# Designing a nanobody against CyaY, swap by swap

CyaY is an iron donor protein from Pseudomonadota and a bacterial relative of frataxin. The site our nanobody covers is mostly a face of beta strands, with an exposed tryptophan, two histidines, a few small hydrophobic side chains and loops around the edge. The structures and binding outcomes here all come from computation, and none has been measured.

The target sequence: MSDSAFESLADSLLAALEEGIGAHADAELQGGILTVDGHDGTWVVNKHAPTRQIWLSSPQSGARHYAFDAASSQWKDTRGGPDLLAHLSAELGVSLEWRPS

The starting nanobody: QVQLVESGGGMVQPGGSLRLSCAASGFNFSDDMMSWVRRAPGKGPEWVSTIMDDGAPKNYADSVKGRFTISRDNAKNTLYLQMNSLKPEDTALYYCAADDSRTGKQHWGQGTQVTVSS

Residues are numbered sequentially along each chain, without an antibody scheme. At the start, all three of the binder's variable loops reach the site. CDR1 lies over the target's Trp55, Ala63 and His65, CDR2 spans the strands from Ile33 to Ser57, and CDR3 reaches Gln53, His65 and Arg79. Each trial makes one or more swaps in the template, meaning the best binder so far, and is judged against it.

## 1. Asp53 to Ile

Swapping Asp53 to Ile in CDR2 is computed to be strongly unfavorable. The aspartate hydrogen bonds to the target's His48 and rests against both that ring and Trp55. With isoleucine, the nanobody has no reliable placement on the target, perhaps because a hydrocarbon side chain cannot supply that bond.

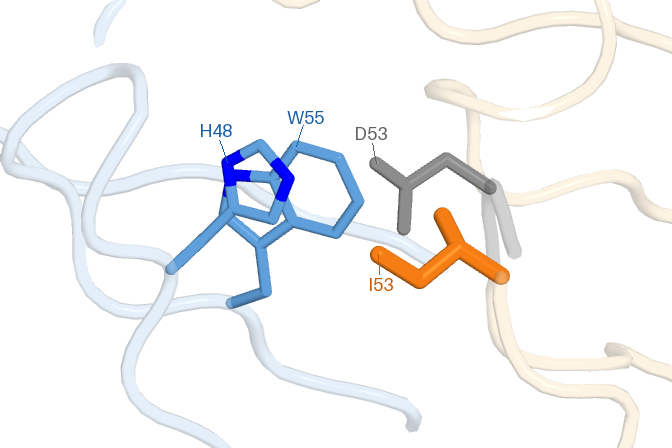
Asp53 to Ile, with the old side chain in gray, the new one in orange and the target's His48 and Trp55 in blue. The close-ups each come from a single predicted structure, whose polar contacts are dashed; only those that persist from model to model count as bonds in the text.

## 2. Met33 to Val, Ser101 to Met, Gly104 to Pro

With Met33 to Val in CDR1, plus Ser101 to Met and Gly104 to Pro in CDR3, computed binding goes down sharply. In the template, Met33 lies across the target's Trp55, Ala63 and His65, Ser101 bonds through its backbone to Gln53, and Gly104 grazes Thr78 and Arg79. Valine may lack the reach and proline may distort the loop, but the variant's position is too uncertain to tell.

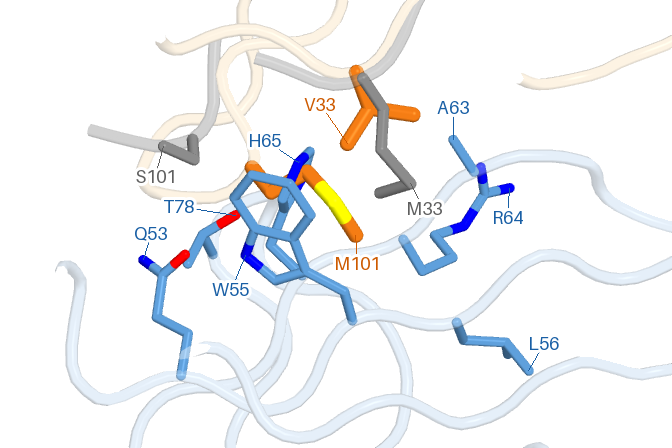
Ser101 to Met and Met33 to Val, overlaid on the template's pose near the target's Gln53, Trp55, Ala63 and His65.

## 3. Asp31 to Phe, Met52 to Phe, Ser101 to Leu

Each loop takes one swap, Asp31 to Phe, Met52 to Phe and Ser101 to Leu, and the predicted effect is positive. Where Met52 meets only the target's Trp55, Phe52 also covers Val44, Asn46 and Ser57, suggesting that a broad ring suits this sheet. Phe31 just brushes Trp55, as the aspartate does.

Leu101 stays against the target's His65 but loses the backbone bond to Gln53, while the binder's Asp32 gains a hydrogen bond to His65. No swap can take sole credit, and all three enter the new template.

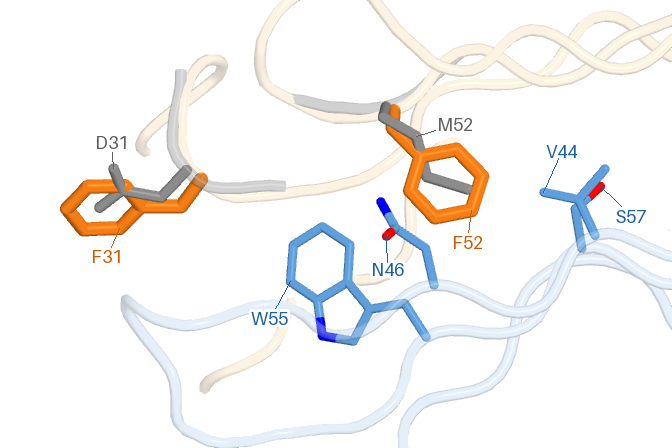
Met52 to Phe and Asp31 to Phe, with the target's Val44, Asn46, Trp55 and Ser57.

## 4. Asp32 to His, Met33 to Gly, Asp53 to Val

Asp32 to His, Met33 to Gly and Asp53 to Val together have a large negative predicted effect. The two aspartates hydrogen bond to the target's His65 and His48 respectively, and glycine strips away the side chain covering Trp55 and Ala63. No dependable complex emerges, and any of these changes could be responsible.

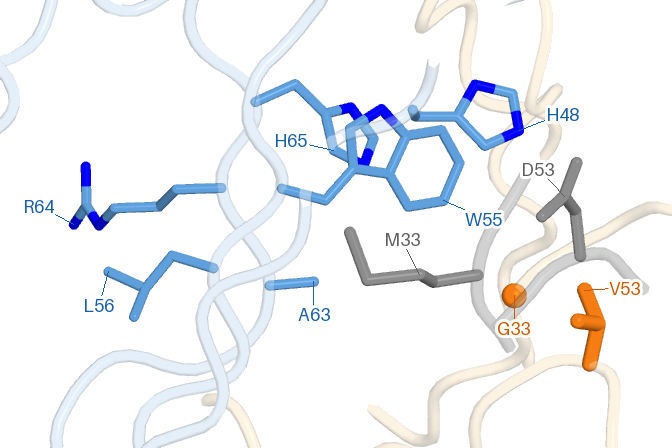
Met33 to Gly and Asp53 to Val, beside the target's His48, Trp55, Ala63 and His65.

## 5. Pro57 to Asn

Pro57 to Asn, in CDR2, sends computed binding far down. Proline's ring sits on the target's Ile33 and Val44, whereas asparagine only skims those two and Asn46. The binder's Asp53 also stops nestling against the target's His48. A polar amide is probably a poor match for this hydrophobic patch, and proline's rigidity may help hold the loop in place.

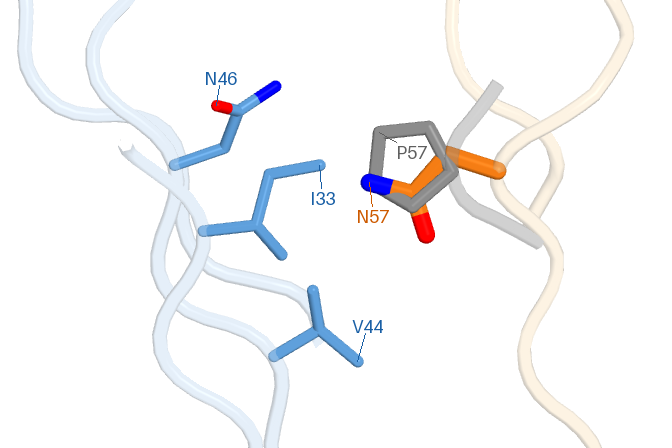
Pro57 to Asn, with the target's Ile33, Val44 and Asn46.

## 6. Pro57 to Gly, Asp100 to Ile, Leu101 to Phe

The combination of Pro57 to Gly, Asp100 to Ile and Leu101 to Phe is computed to be highly unfavorable. Glycine removes the ring covering the target's Ile33 and Val44, and phenylalanine adds bulk by His65, while Asp100 has no lasting contact to lose. The variant's placement is unresolved, though trial 5 makes the missing proline a reasonable suspect.

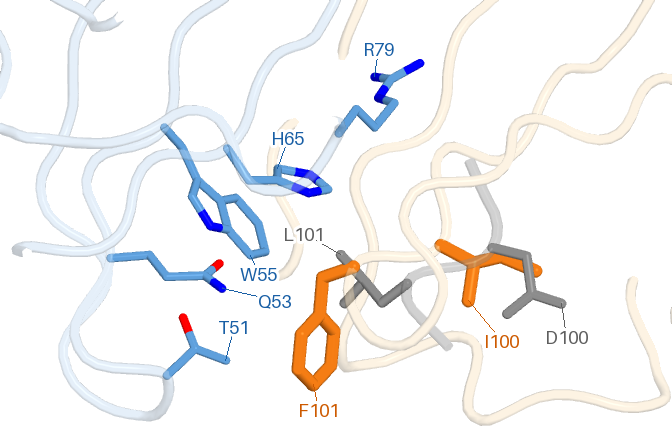
Leu101 to Phe and Asp100 to Ile, near the target's Gln53, Trp55, His65 and Arg79.

## 7. Asp32 to Glu, Asp53 to Pro, Leu101 to Ser

After Asp32 to Glu, Asp53 to Pro and Leu101 to Ser, computed binding goes down. Glu32 loses the hydrogen bond to the target's His65, and Pro53 keeps Trp55 but lets go of His48. Ser101 regains the backbone bond to Gln53 and leans on Trp55 and His65. The losses at the histidines appear to outweigh that gain.

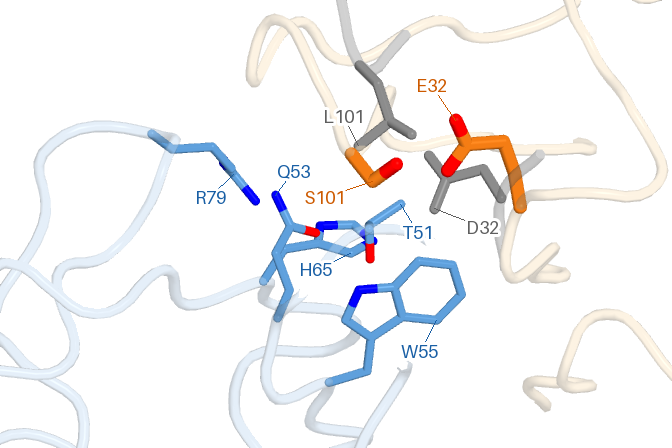
Leu101 to Ser and Asp32 to Glu, with the target's Gln53, Trp55 and His65.

## 8. Phe52 to His, Asn59 to Val, Leu101 to Gln

For Phe52 to His, Asn59 to Val and Leu101 to Gln, the predicted effect is strongly negative. Asn59, in CDR2, hydrogen bonds to the target's Ser57 and the backbone of Thr42, which valine's side chain cannot do. Histidine puts a smaller, more polar ring by Val44 and Trp55, and glutamine replaces a hydrophobic contact with His65. Without a trustworthy bound structure, these remain only possible causes.

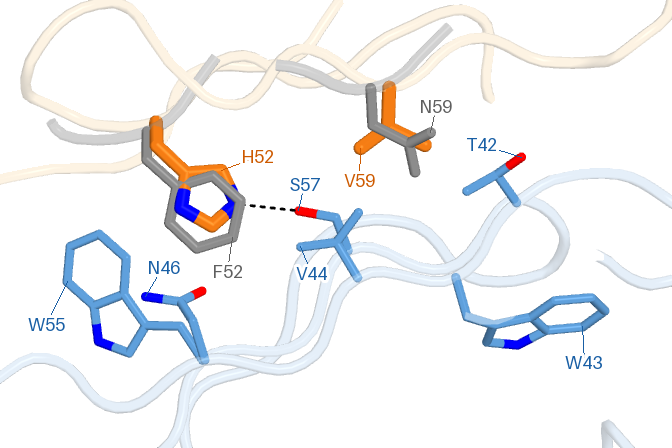
Phe52 to His and Asn59 to Val, beside the target's Thr42, Val44, Trp55 and Ser57.

## 9. Asp32 to Asn, Asp99 to Gly, Asp100 to Ile

Asp32 to Asn, Asp99 to Gly and Asp100 to Ile are jointly computed to be very unfavorable. Asp32 and Asp99 both meet the target's His65 in the template, and the variant finds no convincing place to sit. Removing three negative charges while loosening CDR3 with a glycine may unsettle the loops.

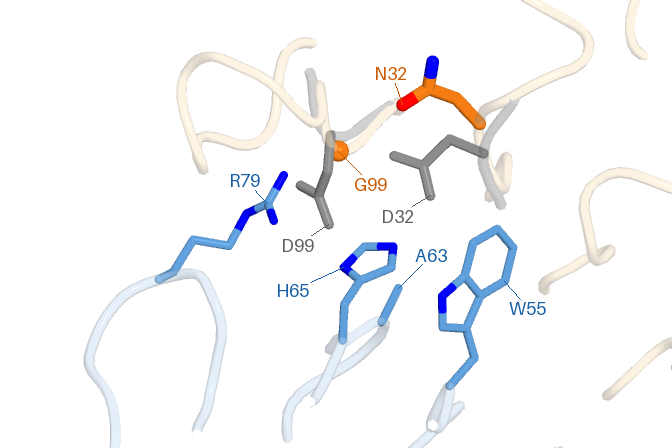
Asp99 to Gly and Asp32 to Asn, overlaid on the template's pose with the target's Trp55, Ala63, His65 and Arg79.

## 10. Asp99 to Ser, Asp100 to Phe, Gly104 to Ala

Three CDR3 swaps, Asp99 to Ser, Asp100 to Phe and Gly104 to Ala, take computed binding steeply down. The original residues touch little: Asp99 rests on the target's His65, and Gly104 grazes Arg79. Yet the variant cannot be placed with any certainty, hinting that this stretch matters for loop shape.

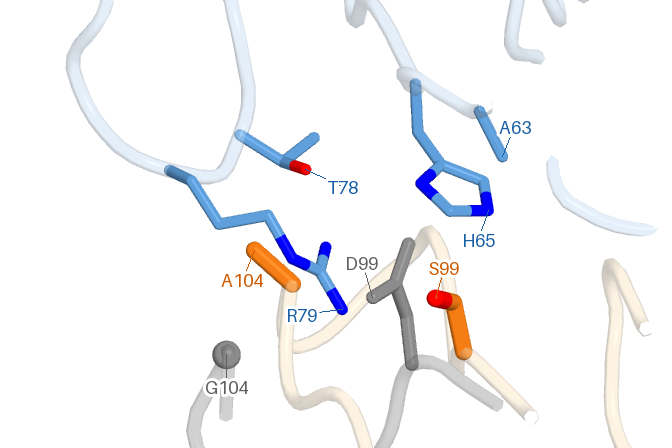
Asp99 to Ser and Gly104 to Ala, overlaid on the template's pose by the target's Ala63, His65, Thr78 and Arg79.

## 11. Phe52 to Met, Leu101 to Ala, Thr103 to Glu

With Phe52 to Met, Leu101 to Ala and Thr103 to Glu, the predicted effect is negative. Met52 keeps the target's Trp55 but gives up Val44, Asn46 and Ser57. Ala101 bonds through its backbone to Gln53 and touches Trp55 and His65, while position 103 has no steady partner either way. The binder's Asp99 picks up the target's Ala63, and Asp32 loses its bond to His65. Reduced coverage at position 52 is a plausible cost, though it is not tested alone.

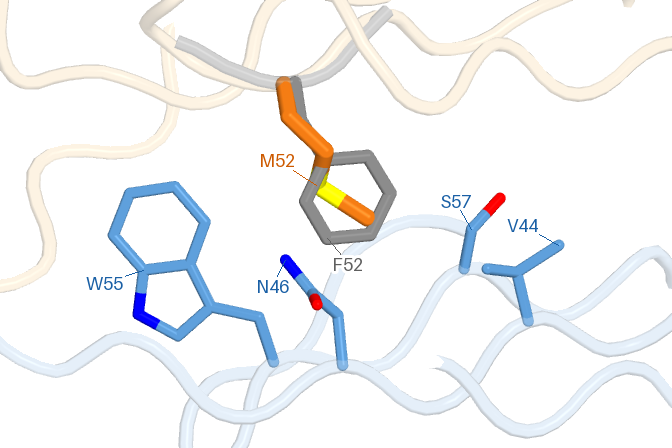
Phe52 to Met, with the target's Val44, Asn46, Trp55 and Ser57.

## 12. Asp100 to Arg

On its own, Asp100 to Arg in CDR3 is computed to be strongly unfavorable. Neither side chain holds a steady contact with the target. Elsewhere, the binder's Asp99 gains the target's Ala63 and Asp32 loses its bond to His65, but the contacts do not explain so large a drop. Repulsion from the target's nearby Arg79 is one possibility.

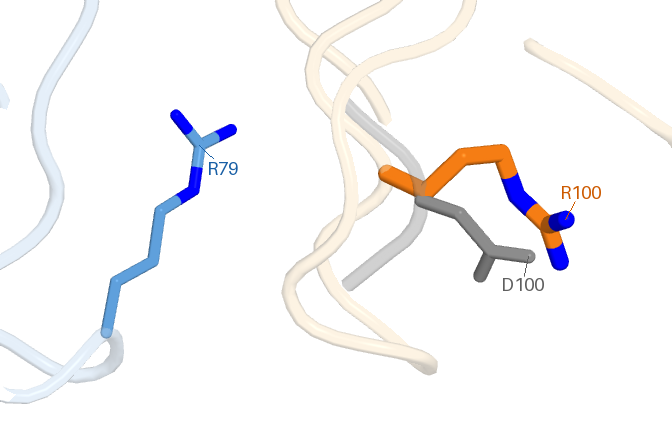
Asp100 to Arg, with the target's Arg79.

## 13. Asp53 to Leu

Changing Asp53 to Leu has a large negative predicted effect. Leucine resembles aspartate in shape but cannot make its hydrogen bond to the target's His48. As with isoleucine, no reliable complex results, which suggests that this position needs its polar group.

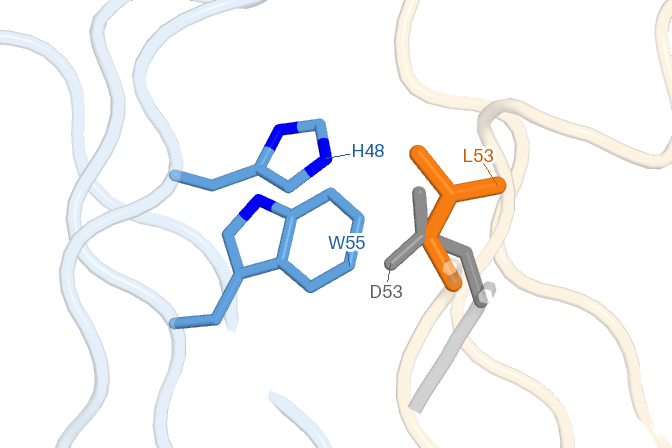
Asp53 to Leu, beside the target's His48 and Trp55.

## 14. Asp99 to Glu

Lengthening Asp99 to Glu drives computed binding down a long way. The aspartate simply rests on the target's His65, whereas glutamate adds a hydrogen bond to it and a salt bridge with Arg79. Meanwhile, the binder's Leu101 loses its own contact with His65. The longer side chain may shift CDR3, and exposed charge pairs often earn little, but the contacts alone would not foretell this result.

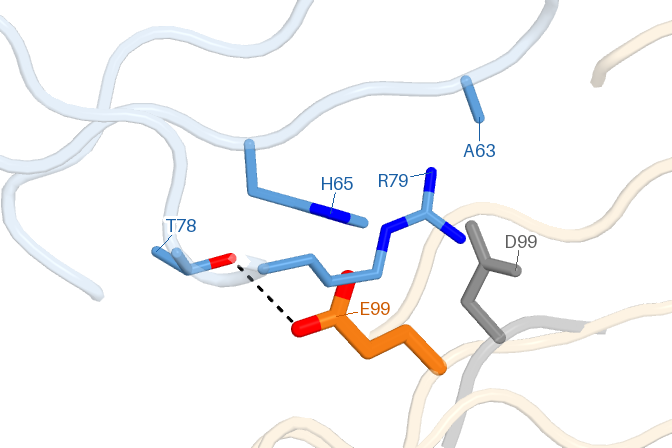
Asp99 to Glu, with the target's Ala63, His65, Thr78 and Arg79.

## 15. Leu101 to Ser

Made alone, Leu101 to Ser is computed to be strongly favorable. Leucine rests only on the target's His65, while serine fits against both Trp55 and His65 and makes backbone hydrogen bonds to Gln53 and Thr78. A small side chain probably lets the loop's backbone come closer. This variant becomes the template, and it suggests that the trouble in trial 7 lies with the other two swaps.

The binder's Asp99 gains the target's Ala63 and Asp32 loses its bond to His65, just as in trial 12, so those shifts seem not to decide the outcome.

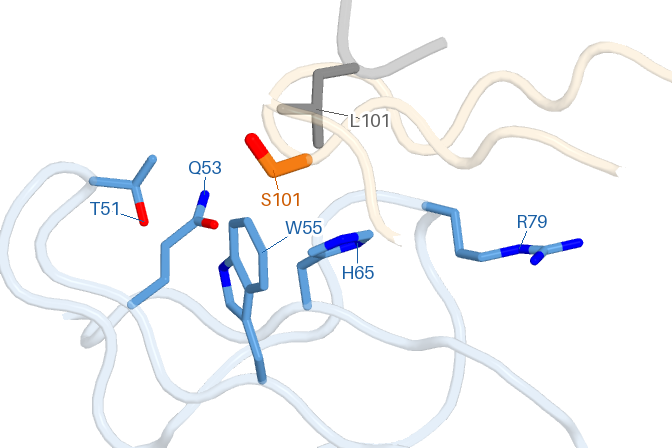
Leu101 to Ser, near the target's Gln53, Trp55 and His65.

## 16. Ser101 to Lys

With Ser101 to Lys, computed binding goes down heavily. Serine's close fit among the target's Gln53, Trp55, His65 and Thr78 gives way to an ill-defined complex. A long, positively charged side chain probably cannot be accommodated there, and the template keeps its serine.

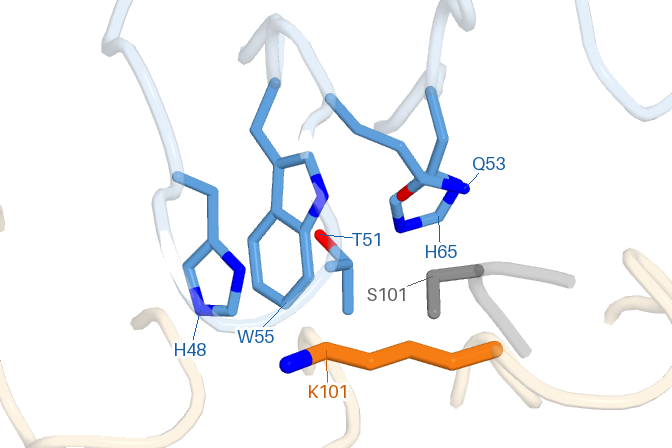
Ser101 to Lys, overlaid on the template's pose with the target's His48, Gln53, Trp55 and His65.

## What CyaY wants from a binder

The best design is the template from trial 15: QVQLVESGGGMVQPGGSLRLSCAASGFNFSFDMMSWVRRAPGKGPEWVSTIFDDGAPKNYADSVKGRFTISRDNAKNTLYLQMNSLKPEDTALYYCAADDSRTGKQHWGQGTQVTVSS

Since position 101 is back to serine, it differs from the start only by Asp31 to Phe and Met52 to Phe, a pair computed to be strongly favorable. The contacts point to Phe52 as the likelier contributor, although neither swap is tested alone.

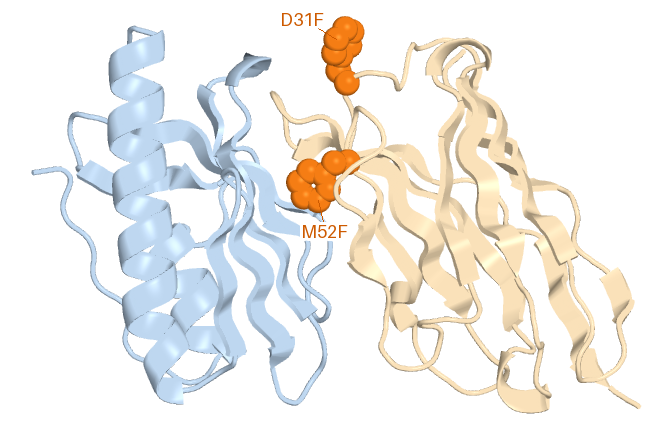
The final complex, with CyaY in pale blue, the nanobody in pale orange and its Phe31 and Phe52 side chains as orange spheres.

The predictions favor hydrophobic cover across the strands: the binder's Met33 and an aromatic ring at position 52 around the target's Trp55, and Pro57 on its Ile33 and Val44. They favor polar partners alongside, with Asp53 bonding to the target's His48 and, on less direct evidence, Asn59 to its Thr42 and Ser57. At binder position 101 they prefer a small residue, serine, whose backbone can reach the target's Gln53 and Thr78. The binder's Trp47, Thr50, Lys65 and Gln106 also contact the target, but remain untested.

The predictions argue against hydrophobic replacements for Asp53, giving up Pro57, bulk at position 101, lengthening Asp99 and reversing the charge of Asp100. In CDR3 especially, they appear to reward a close backbone fit more than an added salt bridge.